# Substitutions in a minibinder against the CHU large protein

The surface covered by the binder consisted of β-strands and an adjoining loop on the CHU large protein of Geofilum rubicundum, whose sequence here may represent a single domain. The binder was a helical miniprotein of 93 residues. All structures and effects on binding described here were computed, and none was measured.

Target sequence: MGCEDTYTLNEVLKVEQGGEVVFPNAFTPNPEGPSGGRYEYGSPRNTVFYPSTQKGVVEYQLQIFTRWGEIIFESDDVEIGWDGYHNNTLAPQGVYIWRVRYKTADGQVRIKAGDVTLIR

Starting binder sequence: SREELVKSFNELFEEVFGDGVTEEKVEELVEKLAEKFNLSEEKAKKLKEAFRESFKELEKFFKENGYDDDRSHIFIVLNRYAFRKHFIKIVEQ

The predicted pose of the binder on its target:
């Protein structure tokens, strides 16, 4: 009764407290045009760069940089990612830098950075 | 124009920091920026302080978060962004 709930809750709390925001290392934008960055039903999931895993996030800021440090995308909505377009033009194929700042439900603030390859 | 400031900064940044950004090279970058843009001693000092503080904060962040991948390219890009932002702010006051 309480033990099973506690054990299950501990597993859930561990995942939620670990509150991981995980990104793919590559994606292939839809060449048809900008989508606005929200998942579209019926589209391949790898057409938008957004977290493949996110749980317990209450504040969120994602930034995408070119290799020259220029910000080309920002979002404060975990459900909106980068569709690979900048100023309605498909960005060049290559490596981009992402940085995310997020707060989990337990009040912890985390900052992560990494890279992603846009493949056309 | 701002685009010309950005282009000039990026060229000097690459000249000084080629393969990586180190704290000891910060003074070299500031000296080159001050010469190229005729910065006053006061602005050059502000720039040096801003660059050093920004570099140390980012260095601490990378150490504390234990990144497993090759971090040099990410560290370079983020320092370039931060340094350029400080440079433009101080120059355009």
């Amino acid at each position: 009764m309480g033990c099973e709930d506690t054990y299950t809750l501990n597993e859930v709390l561990k995942v939620e407290q670990g509150g991981e925001v995980v990104f793919p290392n590559a994606f292939t934008p839809n060449p048809e045009g900008p989508s606005g960055g929200r998942y579209e039903y019926g589209s391949p999931r790898n057409t938008v760069f957004y977290p493949s895993t996110q749980k317990g996030v209450v504040e969120y800021q994602l930034q995408i940089f070119t290799r020259w440090g220029e910000i080309i995308f920002e979002s404060d909505d975990v459900e909106i990612g980068w569709d690979g377009y900048h100023n309605n033009t498909l960005a060049p194929q290559g490596v981009y830098i992402w940085r995310v700042r997020y707060k989990t439900a337990d009040g912890q603030v985390r900052i992560k950075a990494g890279d992603v390859t846009l493949i056309r | 124009s701002r685009e010309e400031l950005v282009k000039s900064f990026n060229e000097l940044f690459e000249e000084v920091f080629g393969d990586g950004v180190t704290e000891e090279k910060v003074e070299e970058l500031v000296e080159k920026l001050a010469e190229k843009f005729n910065l006053s001693e006061e602005k050059a000092k502000k720039l040096k302080e801003a660059f050093r503080e920004s570099f140390k904060e980012l260095e601490k962040f990378f150490k504390e978060n234990g990144y497993d991948d090759d971090r040099s390219h990410i560290f370079i890009v983020l320092n370039r962004y931060a340094f350029r932002k400080h440079f433009i702010k101080i120059v355009e006051q």

The target's strands presented nonpolar F65, I97 and I111 alongside charged R99 and D115, while its loop ran from R67 to I71. The binder met this surface mainly through helix 4, with further contacts from helix 3 and a loop. Each candidate was built from the best design so far, called the working design, and compared with it.

## 1. F61W

The first candidate carried F61W in helix 3, where phenylalanine had rested against the target's I111 and K112. With this substitution, predicted affinity held steady, and the working design was unchanged.

Tryptophan kept those contacts and reached the target's A113, while the binder's R80 lost its hydrogen bond to the backbone of target R67. The larger ring apparently fitted without offering a net benefit.

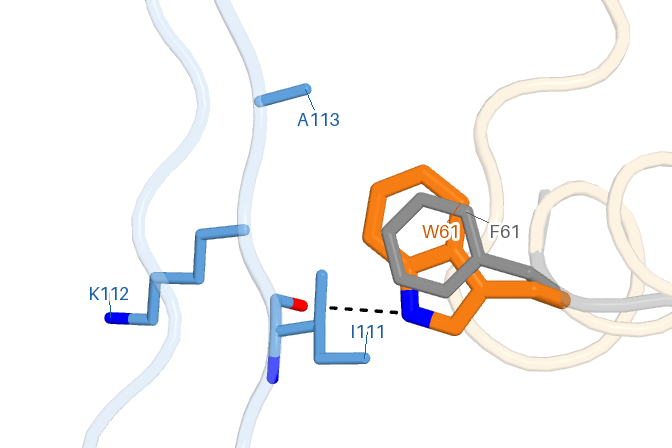
F61W beside target I111, K112 and A113, with the old side chain in gray, the new one in orange and target residues in blue. In every panel, a dashed line is a polar contact in that particular model; only those that persist from model to model count as bonds in the text.

## 2. Y81L

Y81L replaced a helix 4 tyrosine that lay against the target's F65, G69 and I71. In the prediction, the substitution seemed to hurt binding, and it was dropped.

The variant could not be placed reliably on the target. Leucine is hydrophobic but shorter than tyrosine and lacks its flat ring, so it may have covered this patch less well.

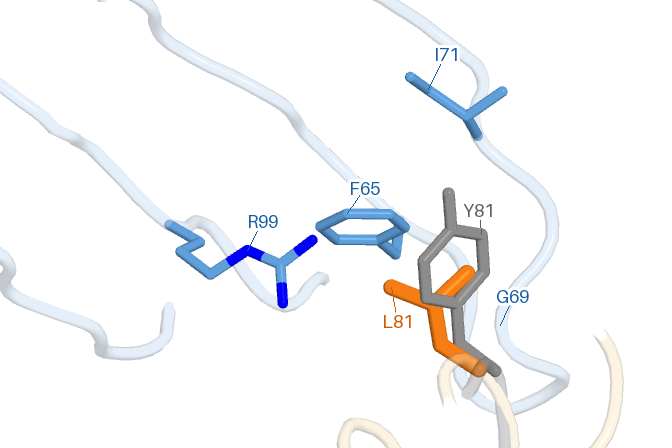
Y81L with target F65, G69, I71 and R99.

## 3. R80G

R80G removed a helix 4 side chain that leaned on target W68 and hydrogen-bonded to the backbone of target R67. When it was introduced, the modelled complex was weaker, and arginine was retained.

No dependable pose emerged. Glycine has no side chain to lay against a tryptophan and also tends to destabilize helices, and either effect could have contributed.

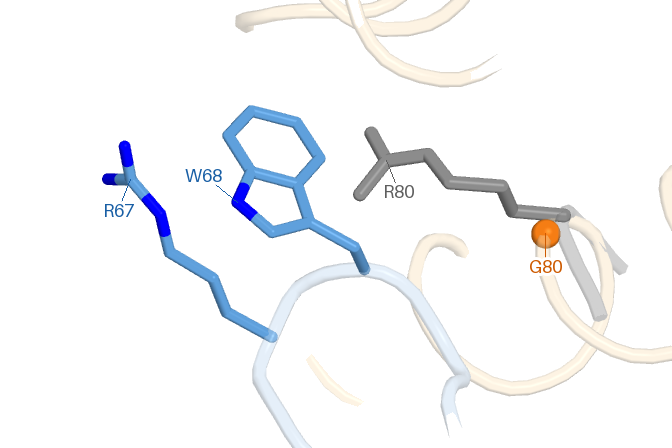
R80G with target R67 and W68.

## 4. N10T and Y81W

This candidate combined N10T in helix 1, where asparagine only grazed target W68, with Y81W at the contact with target F65, G69 and I71. The variant was predicted to bind worse and was set aside.

Its position on the target was uncertain. Tryptophan may have been too bulky for the tyrosine's site, but its effect could not be separated from that of N10T.

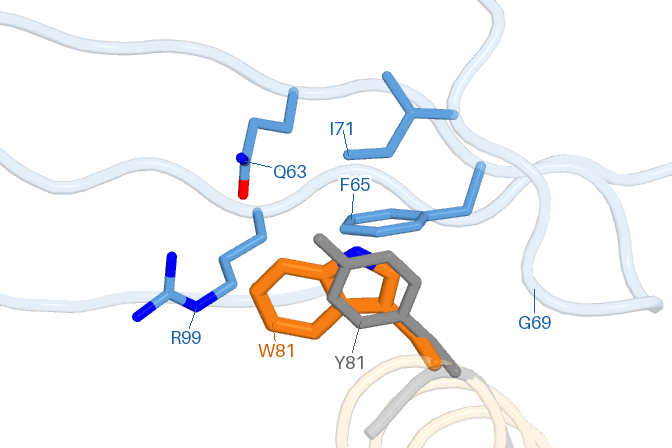
Y81W with target Q63, F65, G69, I71 and R99.

## 5. V77K

V77K altered a helix 4 valine that sat against the target's R67 and I97. The variant was expected to bind far less avidly than the working design and was discarded.

The model gave no trustworthy arrangement of the complex. A long, positive lysine was probably ill suited to a close-fitting site between an isoleucine and another positive residue.

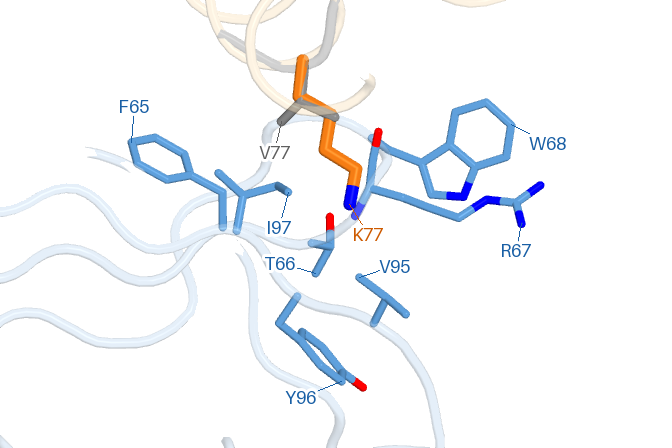
V77K, overlaid on the earlier design's pose, with target F65, T66, R67, W68, V95, Y96 and I97.

## 6. V77A

V77A shortened the same valine, next to target R67 and I97, to a methyl group. With alanine there, predicted affinity fell, and the working design kept valine.

Again the pose was unresolved. Reduced nonpolar contact might have mattered in this particular sequence, though no reliable structure was available to support that reading.

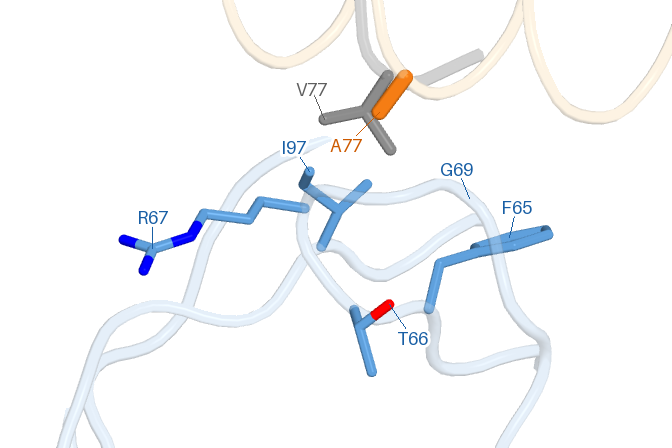
V77A with target F65, T66, R67, G69 and I97.

## 7. L78K and R80K

L78K replaced a helix 4 leucine touching target F65 and R99, and R80K replaced the arginine at target R67 and W68. Together they seemed to hurt modelled binding severely, and neither was kept.

The binder found no well-defined placement. Lysine at position 78 would have brought positive charge near both a phenyl ring and target R99, a plausible liability, although the change at position 80 may have shared the cost.

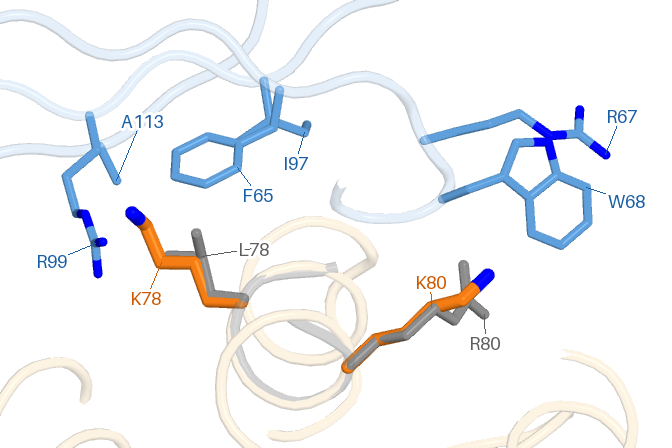
L78K and R80K, overlaid on the earlier design's pose, with target F65, R67, W68, I97, R99 and A113.

## 8. V77E

V77E put a negative charge in place of the valine beside target R67 and I97. When it was introduced, the complex was predicted to be much weaker, and the candidate was abandoned.

No pose could be assigned with confidence. Although glutamate could in principle have paired with target R67, both charges had now fared badly here, suggesting that the site was too confined or too nonpolar for a long, charged side chain.

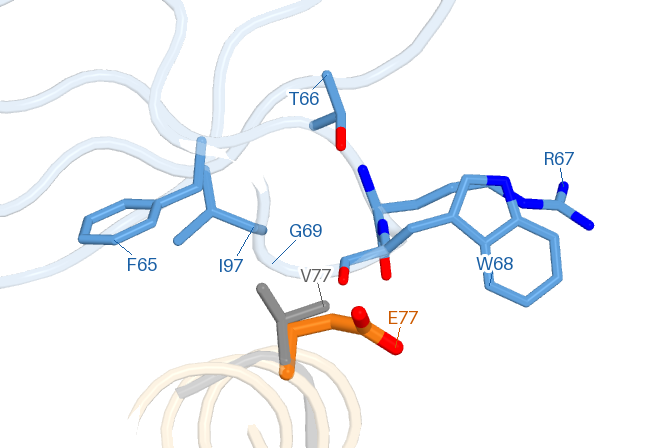
V77E, overlaid on the earlier design's pose, with target F65, T66, R67, W68, G69 and I97.

## 9. I76V and A82E

I76V and A82E changed helix 4 residues that had made no consistent contact with the target. The variant was predicted to bind far better and became the working design.

The binder's V76 remained out of steady contact, whereas its E82 formed a salt bridge with target R99. This pairing of opposite charges was the likeliest source of the gain, but neither substitution was tested alone.

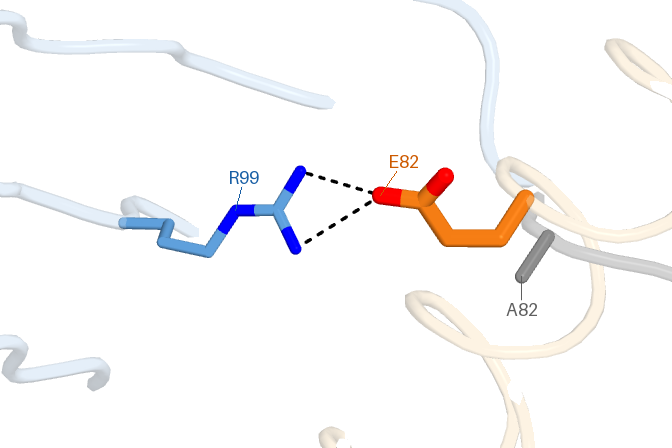
A82E with target R99.

## 10. F61W and R80G

F61W and R80G were next combined. In the new working design, F61 touched target I111, K112 and A113, and R80 lay on target W68 and hydrogen-bonded to its backbone. The variant was expected to bind much less avidly and was not adopted.

Tryptophan contacted only I111 and K112, and glycine scarcely reached W68, although the binder's V77 gained contact with target F65. The earlier single substitutions pointed to R80G as the probable cause.

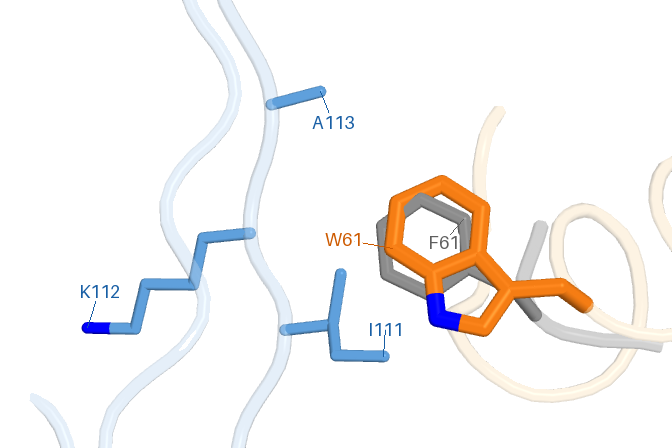
F61W with target I111, K112 and A113.

## 11. V77A

V77A was tried again, now alongside V76 and E82, with the valine still against target R67 and I97. In this setting predicted affinity rose, and the candidate became the working design.

Alanine kept the contact with R67 and gave up I97, so the contacts did not explain the gain. Perhaps a small, helix-favoring residue was useful once E82 helped hold the binder in place. The reversal from candidate 6 showed that a substitution's effect could depend on the surrounding sequence.

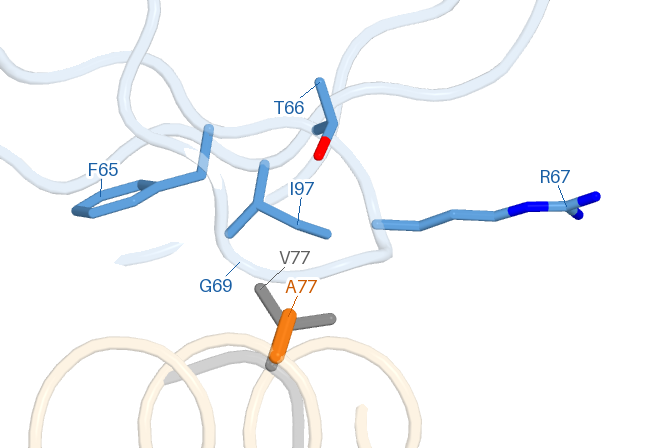
V77A with target F65, T66, R67, G69 and I97.

## 12. F61E and I74E

F61E replaced the ring against target I111, K112 and A113, while I74E replaced a helix 4 isoleucine against target I97 and G114. The pair appeared to hurt predicted binding greatly and was discarded.

E61 touched I111 and formed a salt bridge with target R99. The binder's N65 gained a hydrogen bond to the I111 backbone, and its H73 settled against target D115. E74 kept the isoleucine's contacts but brought its negative charge close to D115. That repulsion, together with the loss of nonpolar side chains, may have outweighed the new interactions.

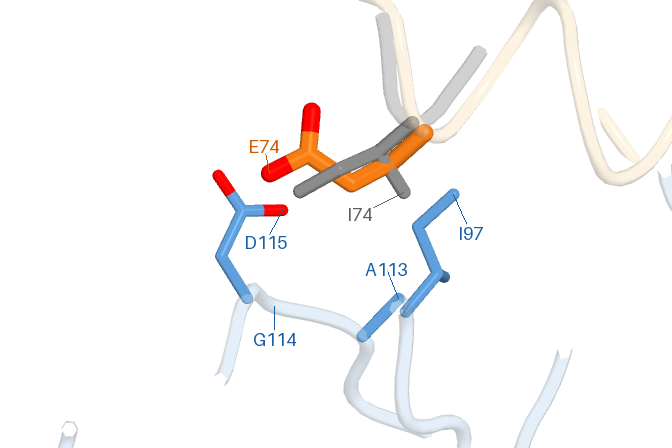
I74E with target I97, A113, G114 and D115.

## 13. F61L

F61L placed a smaller hydrophobic residue at the contact with target I111, K112 and A113. When it was introduced, the modelled complex was tighter, and this candidate became the working design.

Leucine touched only I111, but the binder's N65 gained a hydrogen bond to that residue's backbone, and its I74 gained contact with target D115. The smaller side chain may have let neighboring residues settle more favorably.

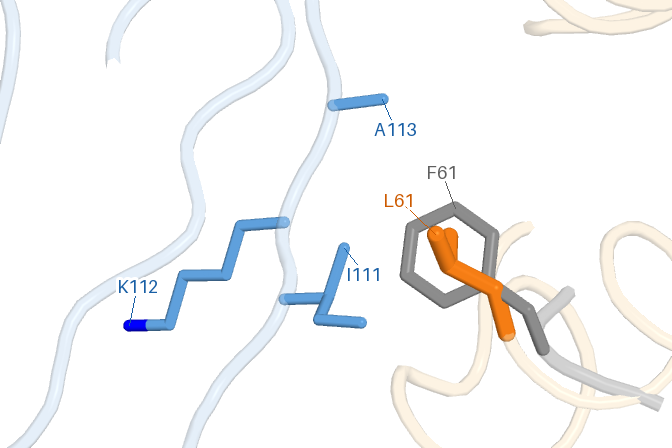
F61L with target I111, K112 and A113.

## 14. R80L

R80L exchanged the arginine that rested on target W68 and bonded to its backbone for a nonpolar residue. The variant was predicted to bind about as well, so arginine stayed.

Leucine lost the hydrogen bond but lay against target W68 and G69. This suggested that covering the tryptophan mattered more than the charge or the bond.

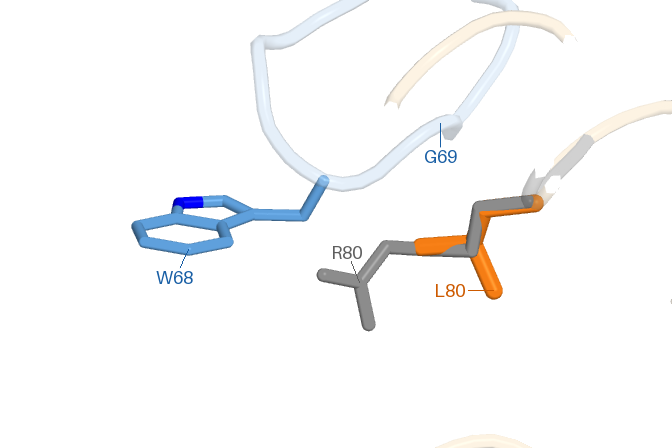
R80L with target W68 and G69.

## 15. R80G

R80G removed that same arginine, with its contact and hydrogen bond to target W68, from the current working design. The variant was expected to bind far less avidly and was dropped.

Glycine only brushed target W68 and G69, and the binder's F13, E14 and V76 met W68 instead. The binder's N65 and R71 lost their hydrogen bonds to the backbones of target I111 and A113, respectively. Removing the side chain thus seemed to disturb distant parts of the interface.

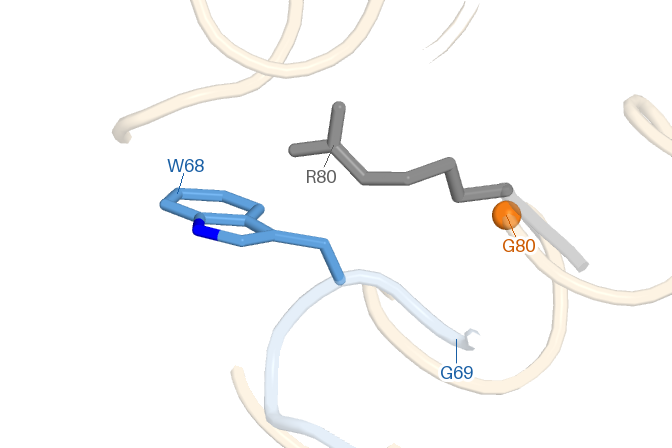
R80G with target W68 and G69.

## 16. E31K and K46R

E31K in helix 2 and K46R in helix 3 altered residues without lasting target contacts. With both present, computed affinity was essentially unchanged, and neither was carried forward.

The new side chains also made no steady contact, which probably explained why even a charge reversal had little effect.

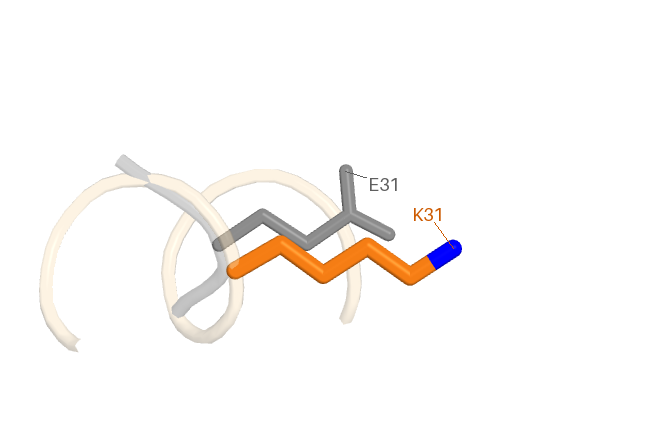
E31K, with no target residue near enough to be drawn.

## 17. K56R and R80G

K56R, at a helix 3 position with no regular target contact, was paired with R80G at the contact with target W68. The combination seemed very harmful to modelled binding and was not kept.

R56 remained unengaged, and G80 hardly met target W68 and G69. The binder's F13, E14 and V76 again contacted W68, while its L61 and N65 lost their hold on target I111. R80G alone had produced a similar loss, so it was probably sufficient here.

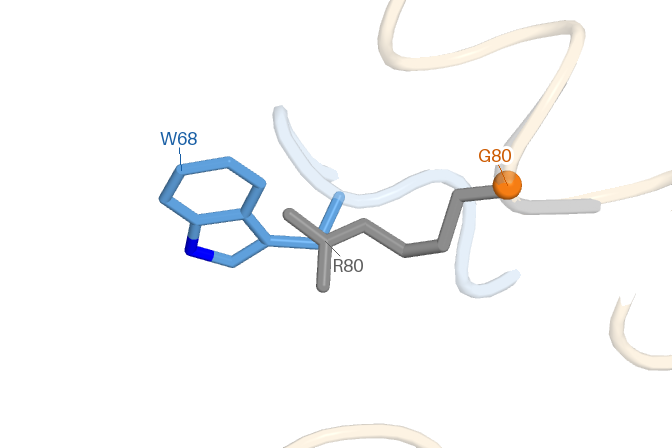
R80G with target W68, the old binder superimposed on the new pose.

## 18. H73Q and A77V

H73Q replaced a helix 4 histidine hydrogen-bonded to target D115, and A77V restored valine beside target R67. When both were introduced, the predicted complex was far weaker, and the working design stood.

The binder shifted on the target. Q73 made no stable contact, while V77 touched target E16 and formed a backbone-to-backbone hydrogen bond with target K14. The binder's R71 and R80 lost their bonds to the backbones of target A113 and W68, and its I74 left D115. Since valine had been compatible with the original pose, loss of the histidine was a plausible cause, though it was not isolated.

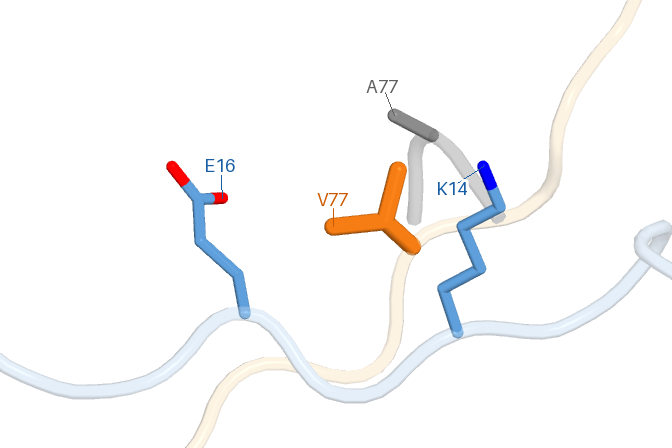
A77V with target K14 and E16, the old binder superimposed on the new pose.

## The resulting design

The best design overall was candidate 13, which carried F61L, I76V, V77A and A82E. It was predicted to bind far better than the starting design, with a confidently modelled interface.

Final binder sequence: SREELVKSFNELFEEVFGDGVTEEKVEELVEKLAEKFNLSEEKAKKLKEAFRESFKELEKLFKENGYDDDRSHIFVALNRYEFRKHFIKIVEQ

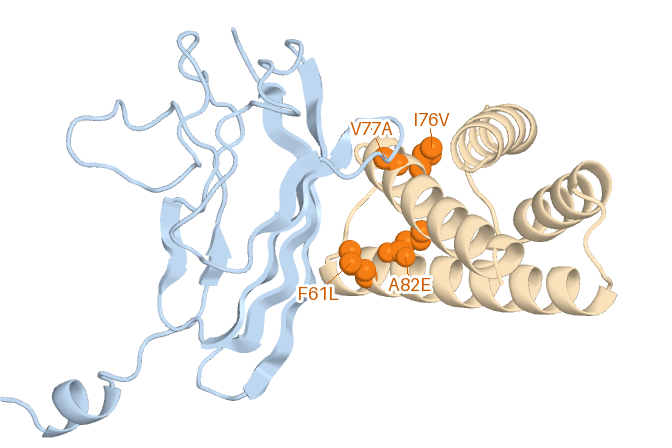
The whole final complex, with the target in pale blue, the binder in pale orange and side chains differing from the start as orange spheres.

## What the predictions favored

The predictions favored a helix 4 with a largely nonpolar face: I74 against target I97 and G114, L78 against F65 and I97, and tyrosine at binder position 81 against F65, G69 and I71. Position 80 needed a substantial side chain over target W68, with arginine and leucine serving about equally. Position 77 suited a small, uncharged residue, with alanine preferred only after I76V and A82E were present. In helix 3, leucine at position 61 was favored over phenylalanine beside target I111.

Polar contacts surrounded this face. The binder's E82 paired with target R99, and its H73 bonded to target D115. The binder's N65, Y67 and R71 hydrogen-bonded to the strand backbone at I111 and A113, and its R84 to the loop backbone at W68 and G69, though these four residues were never varied.

The predictions argued most clearly against glycine at binder position 80, charge at 77 and leucine at 81. Less certainly, because they came in pairs with other substitutions, they also disfavored glutamate at 74, lysine at 78, tryptophan at 81 and glutamine in place of H73.